Mutating a minibinder against a PepSY domain-containing protein

The target is a PepSY domain-containing protein from Betaproteobacteria.

Target sequence: MTGRLKVAVAMVVMQLLTAAPARAAEDAALLKDLTSVIALLGMPCGQVVKAQRRGDNDYTAICRDGNRYRVHQNAQGRVVADKL

Starting binder sequence: QDLEWLRFQALKQRAEDIIAETPGHPEIVEAARELLRILEEADPSKLREVKRKFSQLLAKYGPYLPESTRRKFERIERALSELLEAYEAADAAQ

In silico complex, binder last:
């Protein structure tokens, strides 16, 4: 946990110099992580191909199979995927 | 960051569901509680052992579980395999 926070701060500073490689790796990790979350929630997706962060713990995901989900933490604290 | 948090919460959520759905299987309950502890402690050293135990229990009890429960069990096992691959990749990169 603390290592990820320090990496995030360093990436912000380095964005002036090496932003493109760091951004591409972050985008790929985002898609992979969202794919895993949607799979754990039992929703059909195959693979997330586009994603948009809407805020903390709140993402829109577009799946290869055409399904679209909002992945977020609801008021009860549970992670859910709402089909869009 | 927060997406990794969502992934861990979803995995914890599924482990809790398995505990609630399998009260007659103390071995499954014990394995799911161990997984919850590993996730809270962020200690991957026992992750391979708990994944192996999930695989063994799925093989042993899977035919007797309701299909929806068995599917959740399978999703946990797959997610554990993904975590192990990520851990091994990070370790190899050092």

All structures and binding effects described here are computed predictions, and none has been measured.

The first variant makes the mutations W5F and F8I in the binder's first helix, and predicted affinity increases. Trp5 lay against the target's Asn57 and Gln73, whereas the smaller Phe5 keeps only Asn57, and position 8 has no lasting target contact with either side chain. Binder Ala10 gains a contact with target Val79, which suggests a snugger fit, though neither mutation can be credited alone. This variant becomes the template, the best design so far, on which further mutations are made and judged.

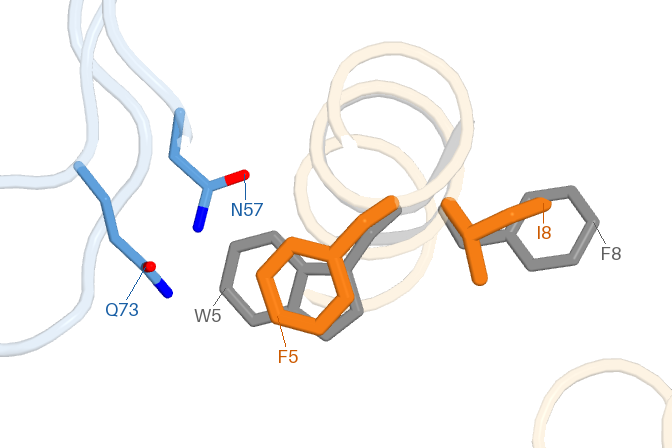
W5F and F8I near target Asn57 and Gln73, with old side chains in gray, new ones in orange and target residues in blue. Each close-up shows one of several predicted models, with close polar atoms joined by dashes; a bond that most other predictions lack is treated as absent in the text.

Combining L6T with D17Q is predicted to be very harmful. In the template, Leu6 nestles against target Asn57, Tyr59 and Val79, and Asp17 forms a salt bridge with target Arg78. The variant cannot be placed reliably, so its contacts are unknown. Threonine offers less hydrophobic surface and glutamine has no charge, and either could matter.

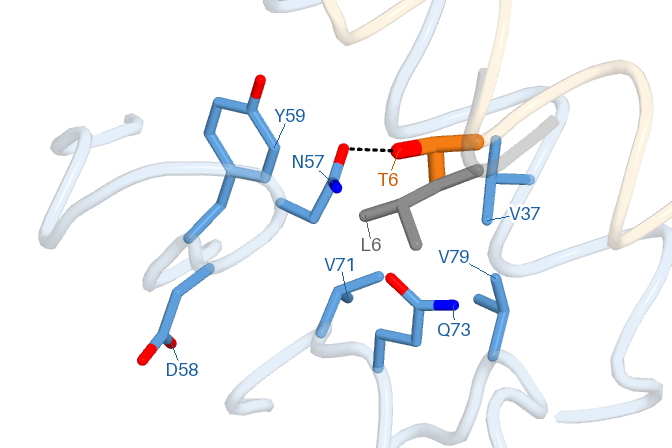
L6T among target residues including Asn57, Tyr59 and Val79.

With R7G and E82R, the modelled interaction gets much weaker. Binder Arg7 made a salt bridge with target Asp33 and touched Val37, while Glu82, in the fourth helix, hydrogen-bonded to target Ser36. Both replacements only graze the target, and the binder changes position. Glycine also tends to destabilize helices, which may add to the cost.

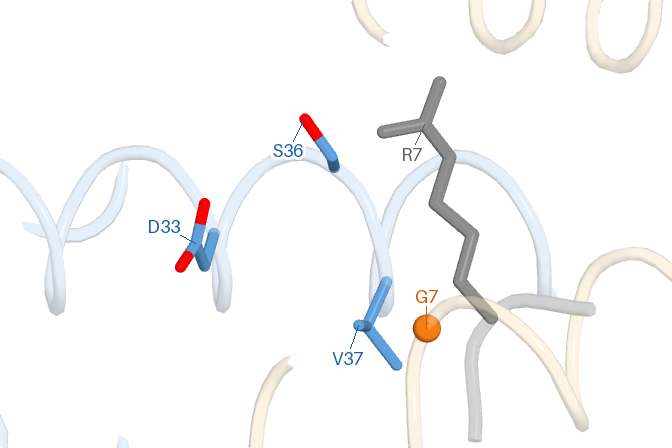
R7G beside target Asp33, Ser36 and Val37.

F5Y is predicted to be harmless but brings no gain, so the template keeps Phe5. Tyrosine rests on target Asn57 just as phenylalanine does, and its extra hydroxyl finds no hydrogen-bonding partner on the target.

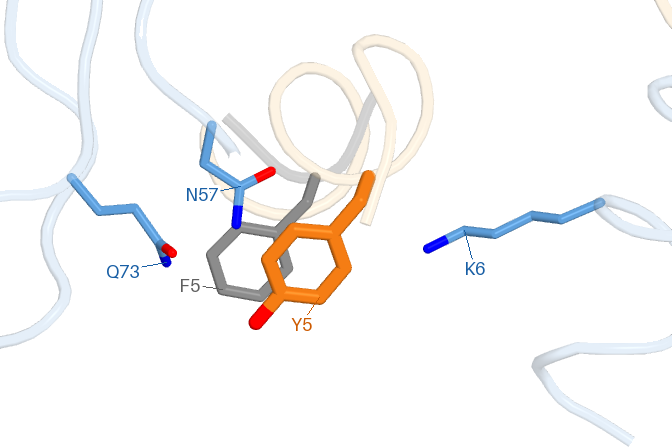
F5Y near target Asn57 and Gln73.

The pair R7H and R75I decreases predicted affinity. His7 reaches target Ser36 and Val37, but this shorter, mostly uncharged residue makes no salt bridge with Asp33. In the fourth helix, Ile75 touches target Ala39 and Leu40, where arginine touched Leu40 and Gly42. The missing bridge is a plausible cause, although the second mutation prevents a firm conclusion.

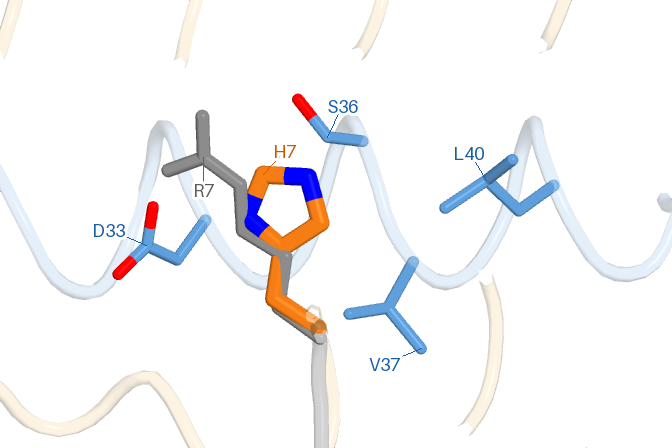
R7H with target Asp33, Ser36, Val37 and Leu40.

When D17W and A79L are made together, predicted affinity decreases sharply, and no dependable bound arrangement emerges. Tryptophan cannot replace the salt bridge from Asp17 to target Arg78. Binder Ala79 already sits against target Leu40, so a leucine there may simply lack room.

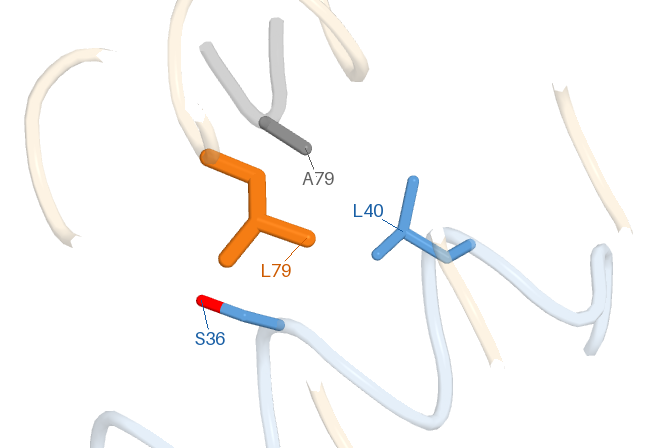
A79L next to target Ser36 and Leu40.

The next variant carries L6Q and Q9N and is predicted to be very harmful, with the binder's placement left uncertain. Gln9 only brushed target Val79, whereas Leu6 was seated against Asn57, Tyr59 and Val79. Putting a polar amide on that largely hydrophobic patch seems the likelier problem, but the pair does not separate the two effects.

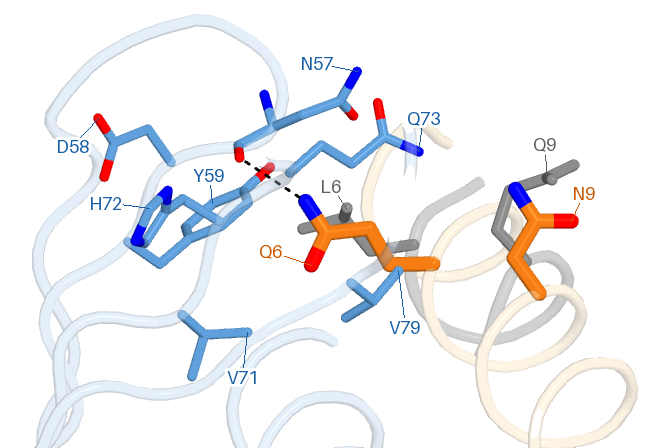
L6Q and Q9N facing target residues including Asn57, Tyr59 and Val79.

L6N alone makes the modelled interaction weaker. Asn6 still meets target Asn57 and Val79 but loses Tyr59. Its neighbors suffer too: binder Asp2 loses its salt bridge to target Arg53 and its packing against Tyr59, and Leu3 parts from target Leu34. A hydrophobic side chain at position 6 appears to help seat this whole end of the helix.

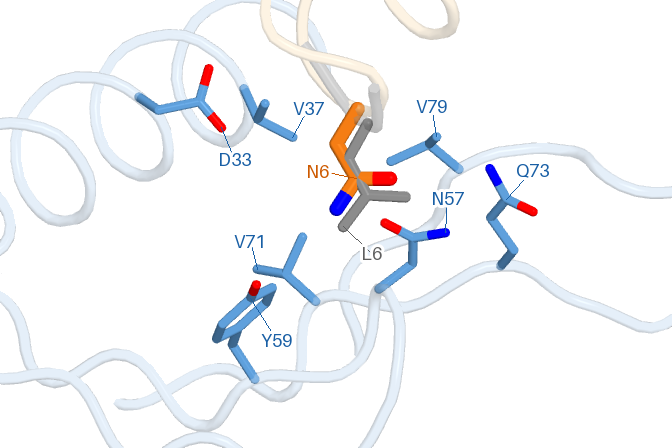
L6N surrounded by target residues including Asn57, Tyr59 and Val79.

Introducing E4R and L11Y brings a large decrease in predicted affinity. Glu4 sat near the like-charged target Asp33, and Arg4 makes only slight contact there. Tyr11 keeps leucine's contact with target Leu40 and adds a hydrogen bond to Ser36. However, the binder moves, and its Asp2 loses hydrogen bonds to target Asn57 and Tyr59. The bulkier ring may be forcing the move, so a new hydrogen bond need not mean a net gain.

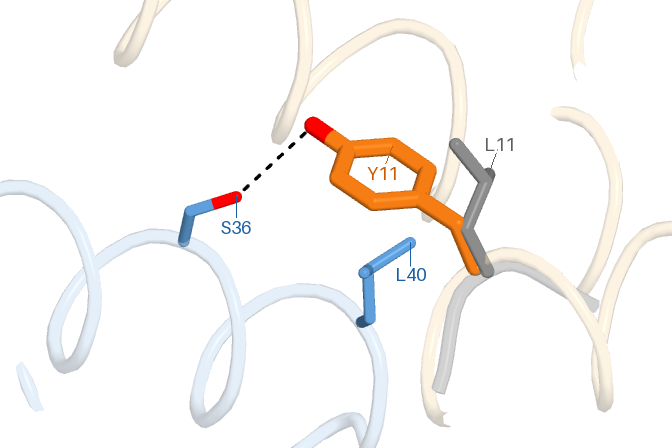
L11Y beside target Ser36 and Leu40.

Q13A with E82N is predicted to be strongly harmful. Gln13 lay along target Arg78 and hydrogen-bonded to the backbone of Val79, and alanine does neither. Asn82 falls short of the hydrogen bond that glutamate made to target Ser36. The binder settles differently, perhaps because polar anchors on two helices vanish at once, and its Phe5 loses target Asn57.

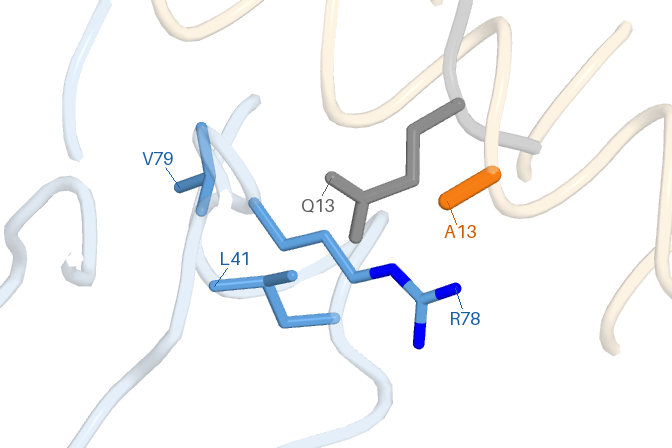
Q13A near target Leu41, Arg78 and Val79.

Under L11G and R14M, the modelled interaction gets weaker. Gly11 has almost none of leucine's contact with target Leu40. Met14 does lie against Leu40, but it cannot reproduce the hydrogen bonds from arginine to the backbone of target Leu40 and Leu41. The binder repositions and finds other hydrophobic contacts, which apparently do not compensate.

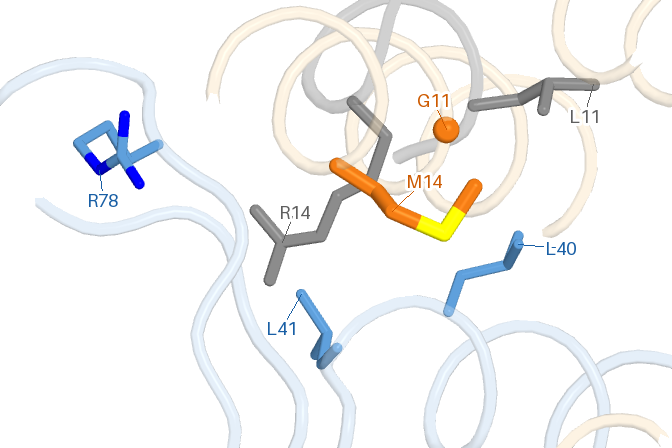
R14M and L11G with target Leu40, Leu41 and Arg78.

The single mutation A10S decreases predicted affinity. Ala10 fits against target Leu40 and Val79, and serine retains only Leu40. The two side chains are close in size, so the likely cost is placing a hydroxyl on a hydrophobic surface with no target hydrogen bond in return.

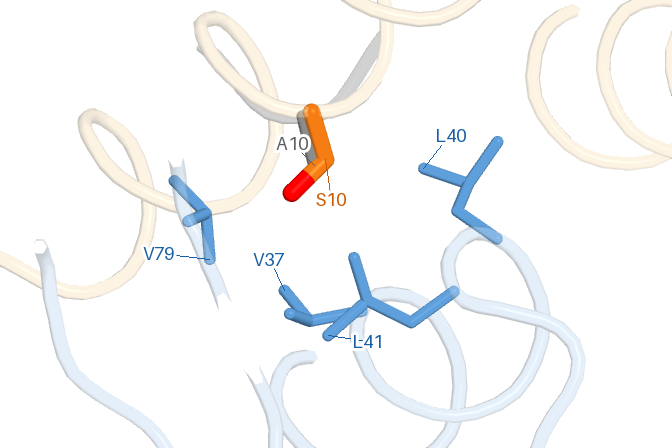
A10S among target Val37, Leu40, Leu41 and Val79.

L3A is predicted to be very helpful. Leu3 touched target Leu30, Asp33, Leu34 and Tyr59, while alanine keeps just Leu34 and Tyr59. In exchange, binder Glu4 gains a backbone hydrogen bond to Asp33, and Arg7 trades its contact with target Val37 for a hydrogen bond to Ser36. Leucine was probably too bulky to let the helix settle, a reminder that more contact at one residue is not always better. This variant is the new template.

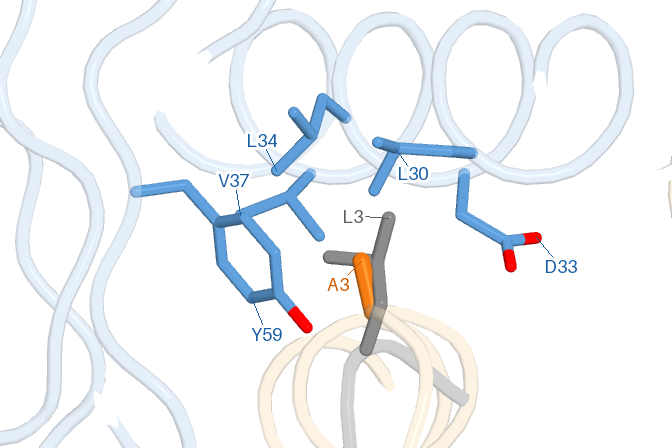
L3A against target Leu30, Asp33, Leu34 and Tyr59.

Making Q13W and R14D together weakens the modelled interaction. Trp13 covers target Gly77 and Arg78 and hydrogen-bonds to the Gly77 backbone, giving up glutamine's bond to Val79. Asp14 no longer hydrogen-bonds to the backbone of target Leu40 and scarcely reaches it. Binder Arg7 also loses its bond to target Ser36, so the damage may extend along the helix.

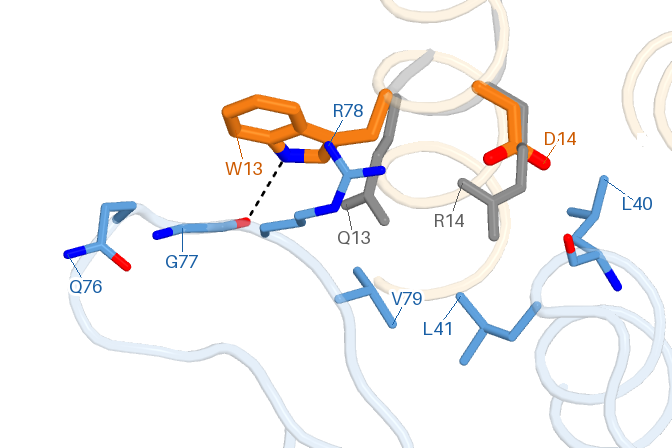
Q13W and R14D near target Leu40, Leu41, Gly77, Arg78 and Val79.

Q1S leaves predicted affinity about the same. Gln1 had no consistent target contact, and serine adds a hydrogen bond to target Asp33. A bond from a flexible chain end may be worth little, since water competes for it. The mutation is not carried forward.

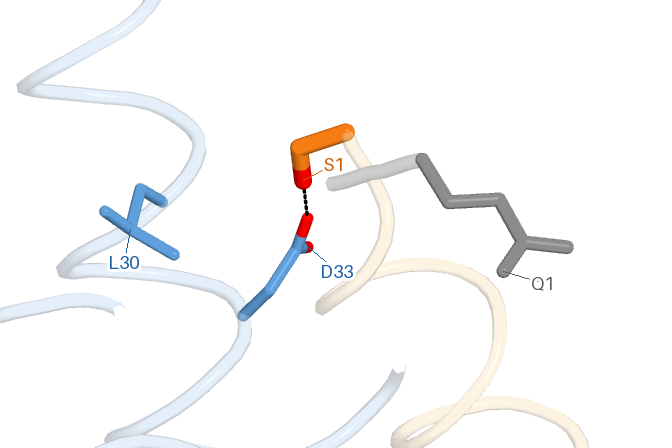
Q1S near target Leu30 and Asp33, with the old binder overlaid on the new pose.

With E4R and A42G, predicted affinity increases. Arg4 keeps the backbone hydrogen bond to target Asp33 and adds a salt bridge to it. Binder position 42 lies in a loop and makes no regular target contact before or after, so the charge reversal is the likelier contributor, though it is not isolated. E4R formed no such bridge earlier, alongside Leu3 and Tyr11, which suggests that it depends on how the helix sits. Both mutations enter the template.

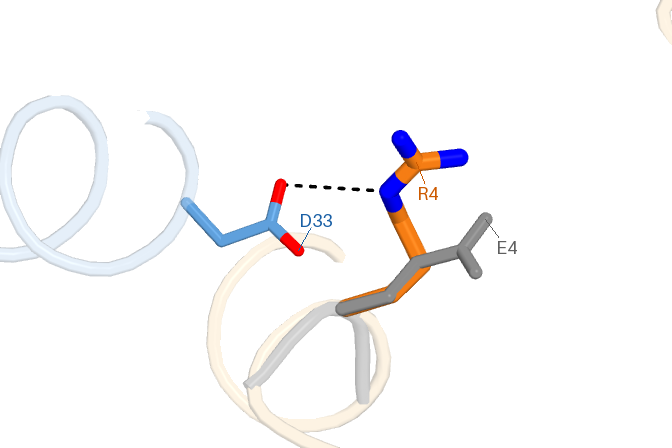
E4R beside target Asp33.

L6Q, this time alone, makes the modelled interaction much weaker. Leu6 contacts target Asn57, Tyr59, Gln73 and Val79. Glutamine gains a hydrogen bond to the Asn57 backbone but loses Tyr59 and Gln73, and binder Ala10 separates from Val79. As with asparagine, a polar amide seems a poor substitute for hydrophobic packing here.

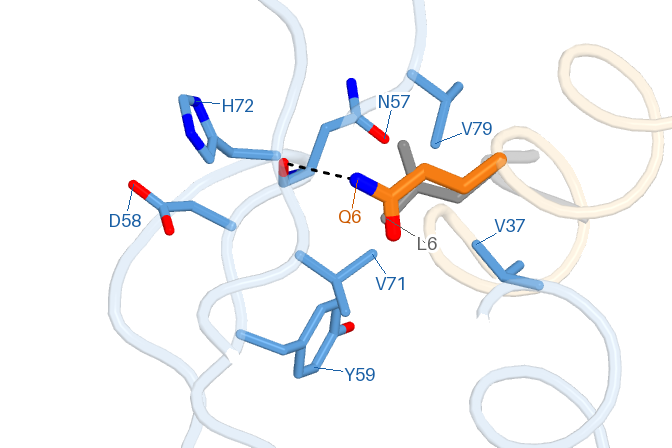
L6Q among target residues including Asn57, Tyr59 and Val79.

D2P together with R14A is predicted to be harmless, with no real gain, and the template stays. By now Asp2 only skims target Asn57 and Tyr59, as does proline. Ala14 gives up arginine's hydrogen bonds to the backbone of target Leu40 and Leu41, but it also removes a positive charge near target Arg78, and these effects may offset each other. Arg14 thus looks dispensable here, and the earlier losses with R14M and R14D could stem from their partner mutations.

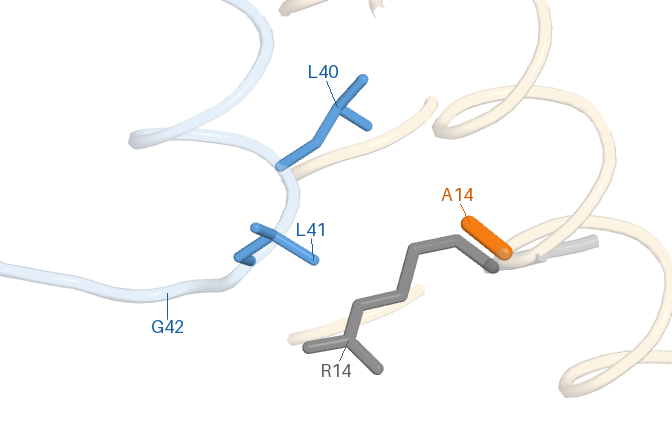
R14A next to target Leu40, Leu41 and Gly42.

The combination of Q1H and R4N decreases predicted affinity. Gln1 just brushed target Tyr59, whereas His1 lies against target Ala29 and Asp33 and hydrogen-bonds to the latter. Asn4 keeps the backbone bond to Asp33 but loses the salt bridge, and binder Arg7 loses its bond to target Ser36. The result is consistent with the charge at position 4 mattering more than extra contacts at the chain end.

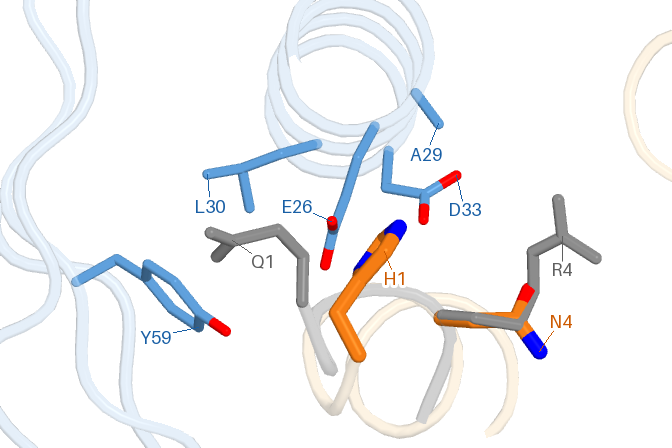
Q1H and R4N near target Ala29, Leu30, Asp33 and Tyr59.

The best design overall is the last template, which carries L3A, E4R, W5F, F8I and A42G. Its predicted binding is much stronger than that of the starting design, and its interface is modelled with confidence.

Final binder sequence: QDARFLRIQALKQRAEDIIAETPGHPEIVEAARELLRILEEGDPSKLREVKRKFSQLLAKYGPYLPESTRRKFERIERALSELLEAYEAADAAQ

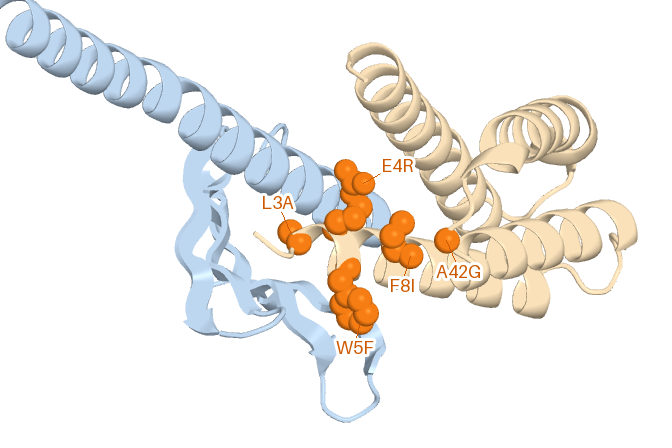
The whole final complex, with the target in pale blue, the binder in pale orange and the side chains that differ from the start as orange spheres.

For this target, the predictions favor a closely seated first helix with hydrophobic side chains of the right size. The clearest evidence comes from single mutations. Binder position 3 favors a small alanine against target Leu34 and Tyr59, position 6 favors leucine against Tyr59 and Val79, and position 10 favors alanine over serine against Leu40 and Val79. At position 5, beside target Asn57, phenylalanine and tyrosine serve about equally.

The other preferences are less certain because they come from paired mutations. The predictions favor arginines at binder positions 4 and 7 to pair with target Asp33, glutamine at 13 to reach the Val79 backbone, and aspartate at 17 to pair with Arg78. They also favor keeping Leu11, Arg75 and Ala79 around target Leu40, and Glu82 near Ser36. Positions 1, 2 and 14 tolerate some change.

Above all, the predictions argue against polar side chains at binder positions 6 and 10 and against leucine's bulk at 3. More tentatively, they disfavor larger residues at 11 and 79, and giving up salt bridges or hydrophobic packing for a lone hydrogen bond.